# Tuning a minibinder against a cobalamin receptor

The target is an outer membrane cobalamin receptor protein from Gammaproteobacteria, or possibly one domain of it. Its site is an exposed β-strand near the C-terminus, together with neighbouring strands and loops.

Target sequence: MNGVIDTRYGALMPRLAVNLVGPHYFDGDNQLRQGTYATLDSSLGWQATERMNISVYVDNLFDRRYRTYGYMNGSSAVAQVNMGRTVGINTRIDFF

Starting binder, 92 residues: SITIEINAELPDGEITVDVTAEGVEPGVPWVELELVDGLRASVPSNLSADDRRMIKEFTDGQYLALKAARDARSPAAAVVAFAEFLRRRPHR

A model of the two together, with the target as the first chain:
Amino acid sequence: MNGVIDTRYGALMPRLAVNLVGPHYFDGDNQLRQGTYATLDSSLGWQATERMNISVYVDNLFDRRYRTYGYMNGSSAVAQVNMGRTVGINTRIDFF
Amino acid sequence: SITIEINAELPDGEITVDVTAEGVEPGVPWVELELVDGLRASVPSNLSADDRRMIKEFTDGQYLALKAARDARSPAAAVVAFAEFLRRRPHR
């Protein structure tokens, strides 16, 4: 379940997104489980020209940690976790 | 239409270039467009040579601007580096 609040404030476009993921399993034998978690993503976009949007973002604003993948290696469990909070810059350019 | 999206995670993430296209006839093959620093992006094969050149030149410029911003030692330096590039390559 995902919710997004975005708006336009002149040339600025703030955005807030909530991502909610229910419990699920990673393996066919249902031995590796991730419980419910929620994350909050934020960004501020700037429409620099008609064709160019530049934004800065903070994903996973509250630095939530959860498993993204896992499998059984014999009797041992192996799991990957998310990166946590990330910050970045994005440029989008439309041609034609 | 062609849309190019360039993304950099700070402070040292990989810079990615993604291409999407609307209105491209189904079945048109995609070919690689060589970018600066050995990067490649896939674009539809039915673009003219002039269009490919324009996309490459602009995309290379934005990539270099983002790289300079990512490599900057501070947020202020990153803003200066990015703005400097935008001034060098005016849109035509």

The binder's first strand pairs with target V87 through F95, while its helices cover nearby hydrophobic side chains. All structures and outcomes here come from computation, with nothing measured in an assay. Each candidate modifies the running best, initially the starting binder, and every change is to a binder residue.

## 1. Candidate I6V, L66Q, F82M

I6 pairs with the backbone of target T91, L66 packs against target I89, and F82 against target I54. Together, these changes lower predicted affinity and are dropped.

The pose shifts: V6 keeps the pairing, Q66 hydrogen-bonds to the target V87 backbone, and M82 moves to target I89. Lost packing at target V87 and I54 may contribute, but no change is isolated.

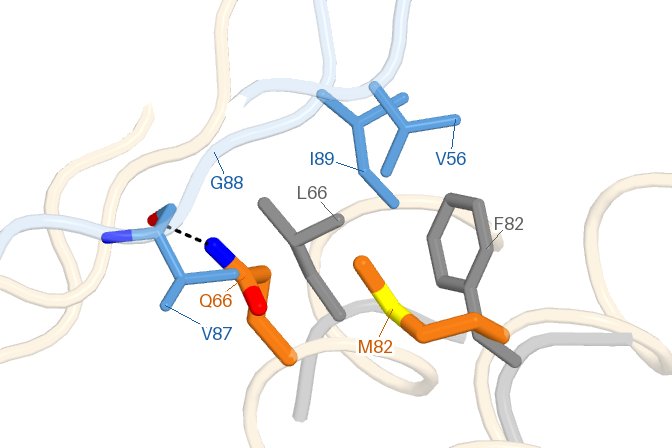
F82M and L66Q near target V56, V87, G88 and I89, with the old binder laid onto the new pose, old side chains gray, new ones orange and target residues blue. Only one of the repeated predictions is pictured each time, with dashes for its possible hydrogen bonds; the discussion ignores those that don't recur across predictions.

## 2. Candidate A69M

A69 only grazes target I89. If the binder takes on methionine here, its engagement will likely be preserved, so alanine stays.

M69 reaches I89, but binder F58 loses target M52 and I93, perhaps cancelling the gain.

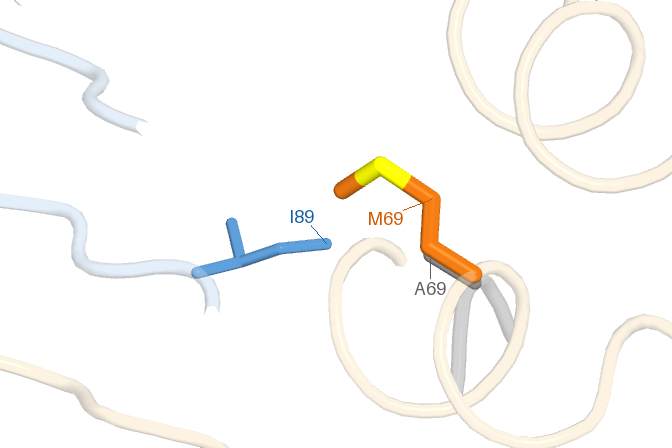
A69M beside target I89.

## 3. Candidate I4W, I55L

I4 pairs with target I93 and rests on target F95, while I55 contacts target F95 and F96. These changes leave the modelled interaction about as strong, and neither is kept.

W4 pairs with target T91 instead, and L55 has no steady contact. The strand appears to slip by two residues, trading one pairing for a comparable one.

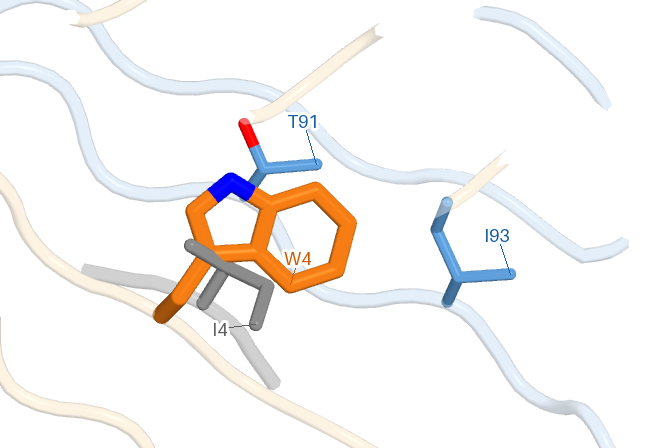
I4W near target T91 and I93, with the old binder laid onto the new pose.

## 4. Candidate H91V

H91, in the binder's tail, touches target M52. H91V leaves the predicted hold much as it was and is set aside.

Valine packs against target F95 instead, apparently an even exchange.

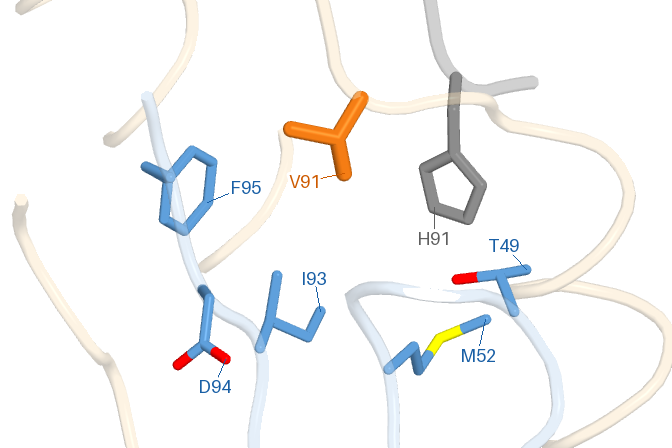
H91V among target T49, M52, I93, D94 and F95.

## 5. Candidate I4K, H91F

I4 contacts target I93 and F95, and H91 contacts target M52. Predicted affinity is essentially unchanged, and the running best stands.

The pose, however, is different: K4 pairs with the backbone of target A77, and F91 meets target W46. This result therefore does not show that lysine suits the original hydrophobic site.

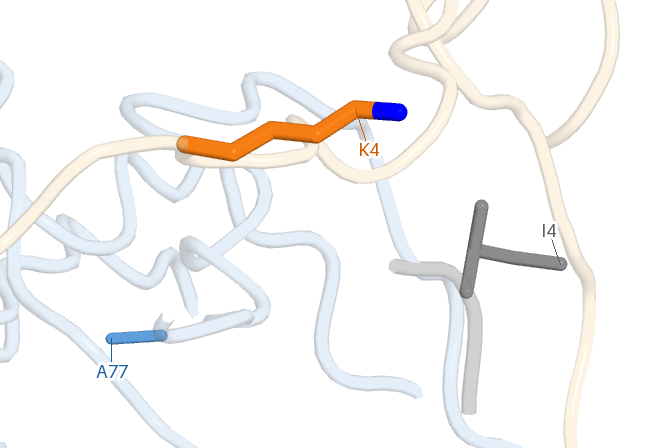
I4K beside target A77, with the old binder laid onto the new pose.

## 6. Candidate F82L

F82, on the second helix, lies against target I54. With leucine here, engagement will likely be preserved, and the change is not retained.

L82 contacts target I54 and T91, suggesting that this packing needs no aromatic ring.

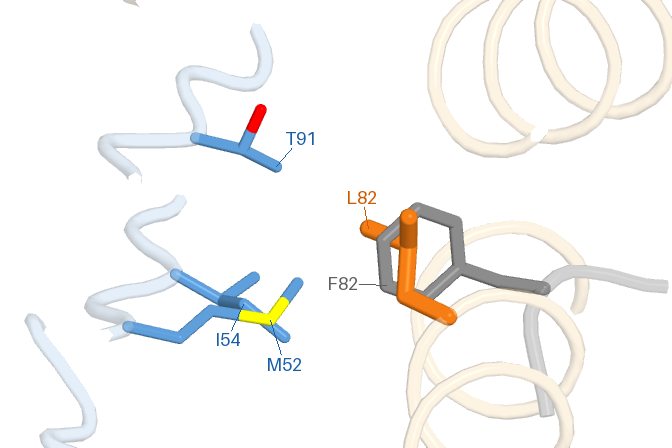
F82L near target M52, I54 and T91.

## 7. Candidate S1V, E5Y, L66R

S1 brushes target F95 and F96, E5 lies against target R92, and L66 covers target I89. The combination has no clear effect on the computed interaction and is discarded.

In a shifted pose, V1 contacts target D94 and F96, Y5 hydrogen-bonds to target R92, and R66 to the target V87 backbone. Binder E9 also approaches the like-charged target D59, possibly offsetting these bonds.

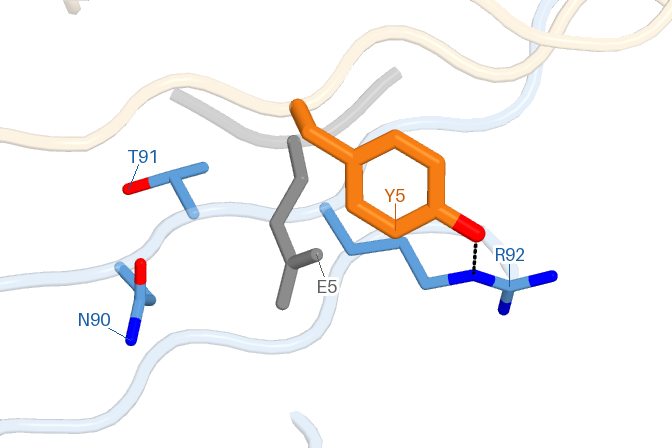
E5Y near target N90, T91 and R92.

## 8. Candidate E5N

E5 packs against target R92. E5N leaves the predicted hold far tighter and becomes the running best.

N5 hydrogen-bonds to target N90. The pose shifts, binder E22 forms a salt bridge with target R92, and binder L47 and D51 settle against target F95 as several contacts with target F96 disappear. The shorter, neutral amide plausibly suits N90 while freeing the arginine for E22, so the gain may reflect the whole rearrangement.

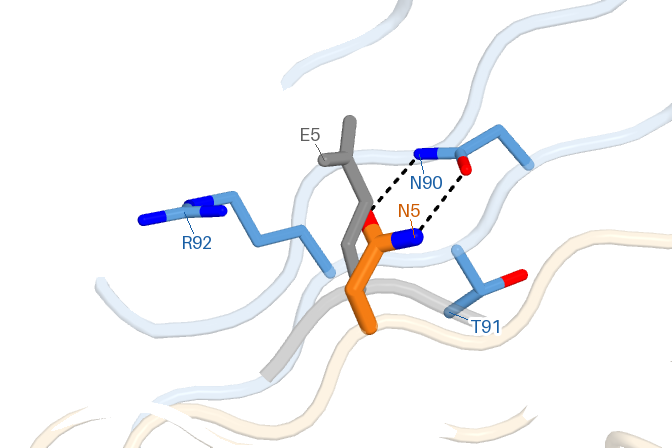
E5N near target N90, T91 and R92.

## 9. Candidate S1Y, E22W, D51V

S1 touches target F96, E22 pairs with target R92, and D51 rests on target F95. These changes lower predicted affinity, so the running best stays.

Y1 contacts target R92 and D94, while W22 and V51 scarcely reach F95, which binder I55 also loses. The missing salt bridge and thinner packing are both plausible causes.

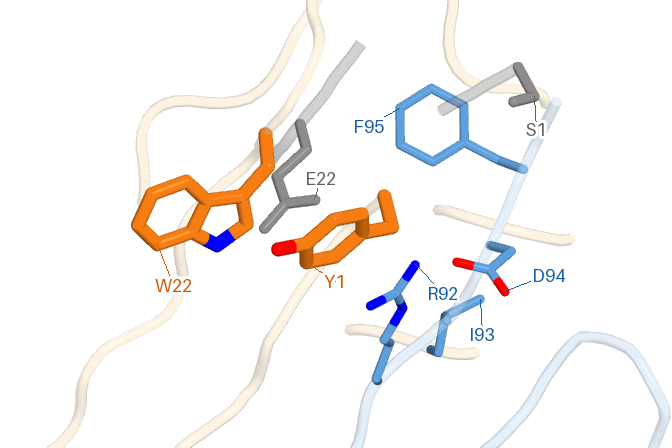
S1Y and E22W near target R92, I93, D94 and F95, with the old binder laid onto the new pose.

## 10. Candidate P11K, M54E

P11 contacts target M83, and M54 contacts target I93 and F95. With both changes, engagement will likely be enhanced, and they enter the running best.

K11 touches target M83 and T86. E54 keeps contact with I93 and forms a salt bridge with target R51. Charge pairing may help, as may removing a strand proline, but their contributions cannot be separated.

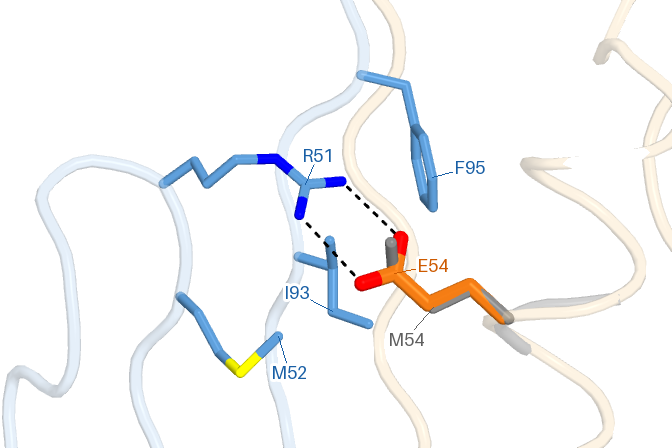
M54E near target R51, M52, I93 and F95.

## 11. Candidate Q62Y

Q62 packs against target I89 and hydrogen-bonds to its backbone and to target T91. Tyrosine leaves the modelled interaction about the same and is not adopted.

Y62 packs against both residues and keeps the T91 bond, but not the backbone bond. Added surface may balance the lost bond.

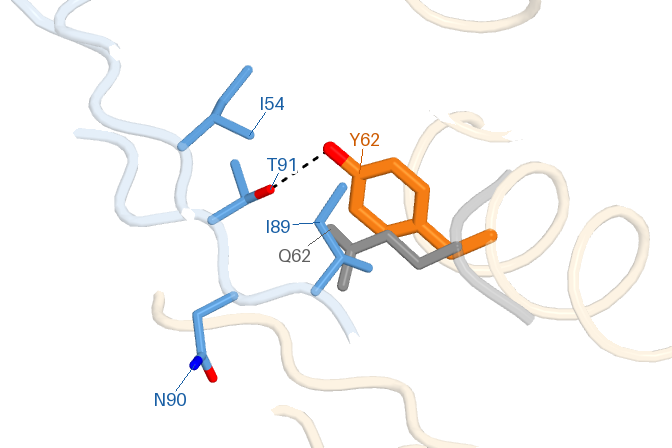
Q62Y near target I54, I89, N90 and T91.

## 12. Candidate N5S, N7Q, F82L

N5 hydrogen-bonds to target N90, N7 to target Y57 and N90, and F82 covers target I54 and I89. The predicted hold remains much as it was, and the set is dropped.

S5 makes only glancing contact, Q7 keeps Y57, and L82 keeps I89. These bonds to N90 seem dispensable here, so N5's bond probably does not explain the E5N gain alone.

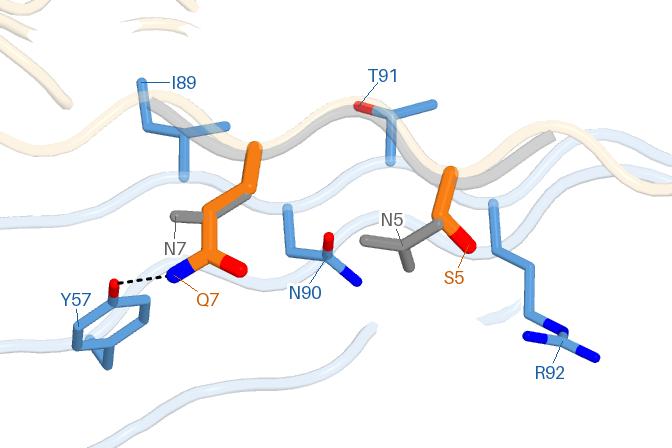
N7Q and N5S near target Y57, I89, N90, T91 and R92.

## 13. Candidate I6R

I6 pairs with the backbone of target T91. Arginine here lowers predicted affinity, so isoleucine remains.

R6 keeps the pairing, adds a bond to T91 and touches target I93, but binder N7, E9 and F58 lose contacts. A long, charged side chain probably fits poorly on this largely hydrophobic face.

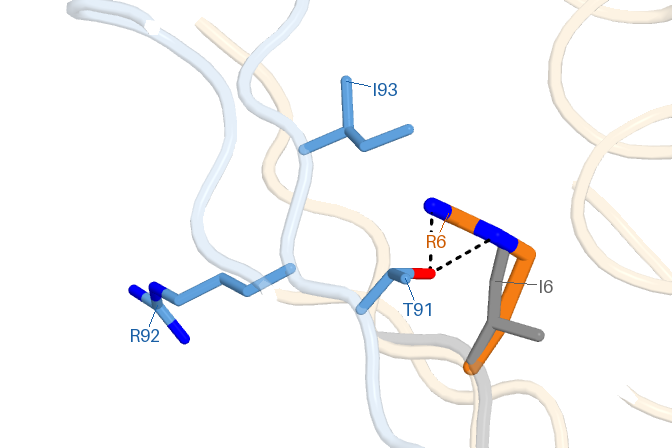
I6R near target T91, R92 and I93.

## 14. Candidate N7Q, E9K

N7 hydrogen-bonds to target Y57 and N90, while E9 bonds to Y57 and touches target T86. Engagement will likely be preserved, and the running best stands.

Q7 rests against N90 and K9 against T86, neither bonding to Y57. Binder N5 switches to target R92. The contacts do not explain why the losses cost so little.

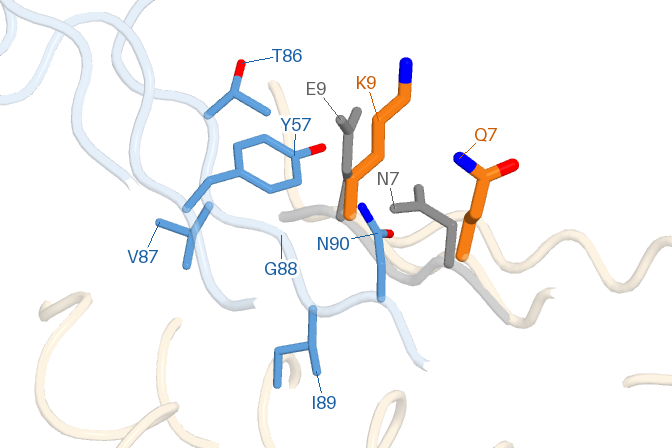
E9K and N7Q near target Y57, T86, V87, G88, I89 and N90.

## 15. Candidate R52I, R73G

Neither binder arginine contacts the target steadily. Replacing them leaves the computed interaction essentially alone, and both changes are dropped.

I52 and G73 also lack steady contacts, which probably explains the result.

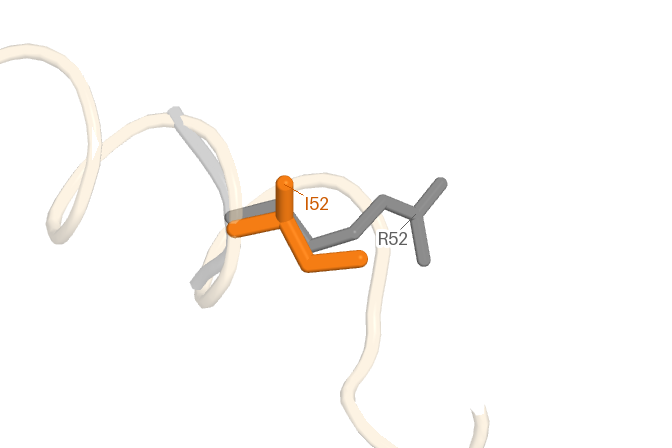
R52I, with no target residue close enough to be drawn.

## 16. Candidate N7Q, D12G, R92L

N7 bonds to target Y57 and N90. D12 forms a salt bridge with target R65, touches target M83 and bonds to the target G84 backbone. Binder R92 has no steady contact. Together, the changes leave the predicted hold tighter and are carried forward.

Q7 keeps both partners, G12 skims M83, and L92 grazes target A48, T49 and M52. Binder I6 gains a backbone bond to target N90, and binder L86 reaches target W46. Loop flexibility or a less charged tail may help, but no change can be credited alone; N7Q also appears in combinations that bring no gain.

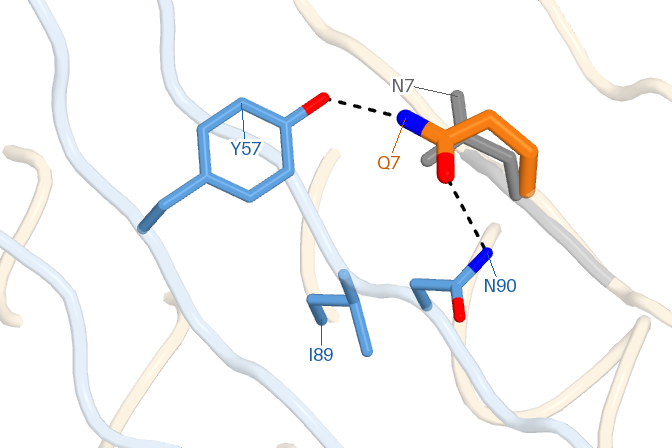
N7Q near target Y57, I89 and N90.

## What this target wants

The overall best is candidate 16, carrying E5N, N7Q, P11K, D12G, M54E and R92L. Its interface is confidently modelled, and its predicted binding is far stronger than the starting binder's.

Final sequence: SITINIQAELKGGEITVDVTAEGVEPGVPWVELELVDGLRASVPSNLSADDRREIKEFTDGQYLALKAARDARSPAAAVVAFAEFLRRRPHL

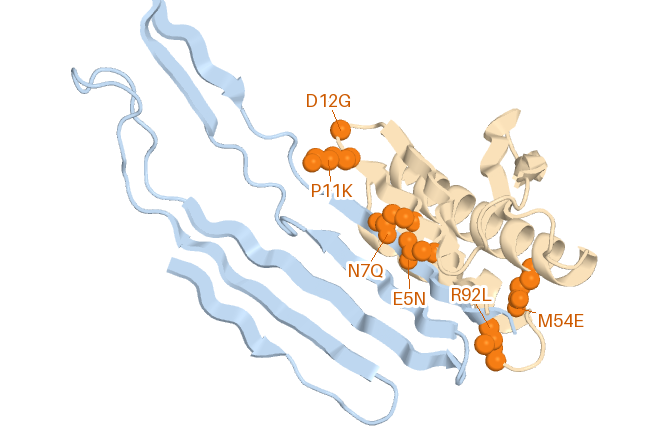
The whole final complex, with the target pale blue, the binder pale orange and side chains that differ from the start as orange spheres.

The predictions favor a strand whose positions 2, 4, 6, 8 and 10 pair with target F95, I93, T91, I89 and V87. Hydrophobic binder residues I4, L47, I55, F58, L66, F82 and L86 cover the adjoining nonpolar surface, with leucine also tolerated at 82.

Along the polar face, the predictions favor a small neutral side chain at binder position 5, with E5N the only isolated gain, and accept either amide at 7. Glutamates at 22 and 54 complement target R92 and R51, although neither is tested alone.

The predictions disfavor arginine at binder position 6, and combinations that remove E22 while thinning the packing on target F95, or that replace I6, L66 and F82 together with valine, glutamine and methionine. Extra bulk at 62 or 69 brings no predicted benefit.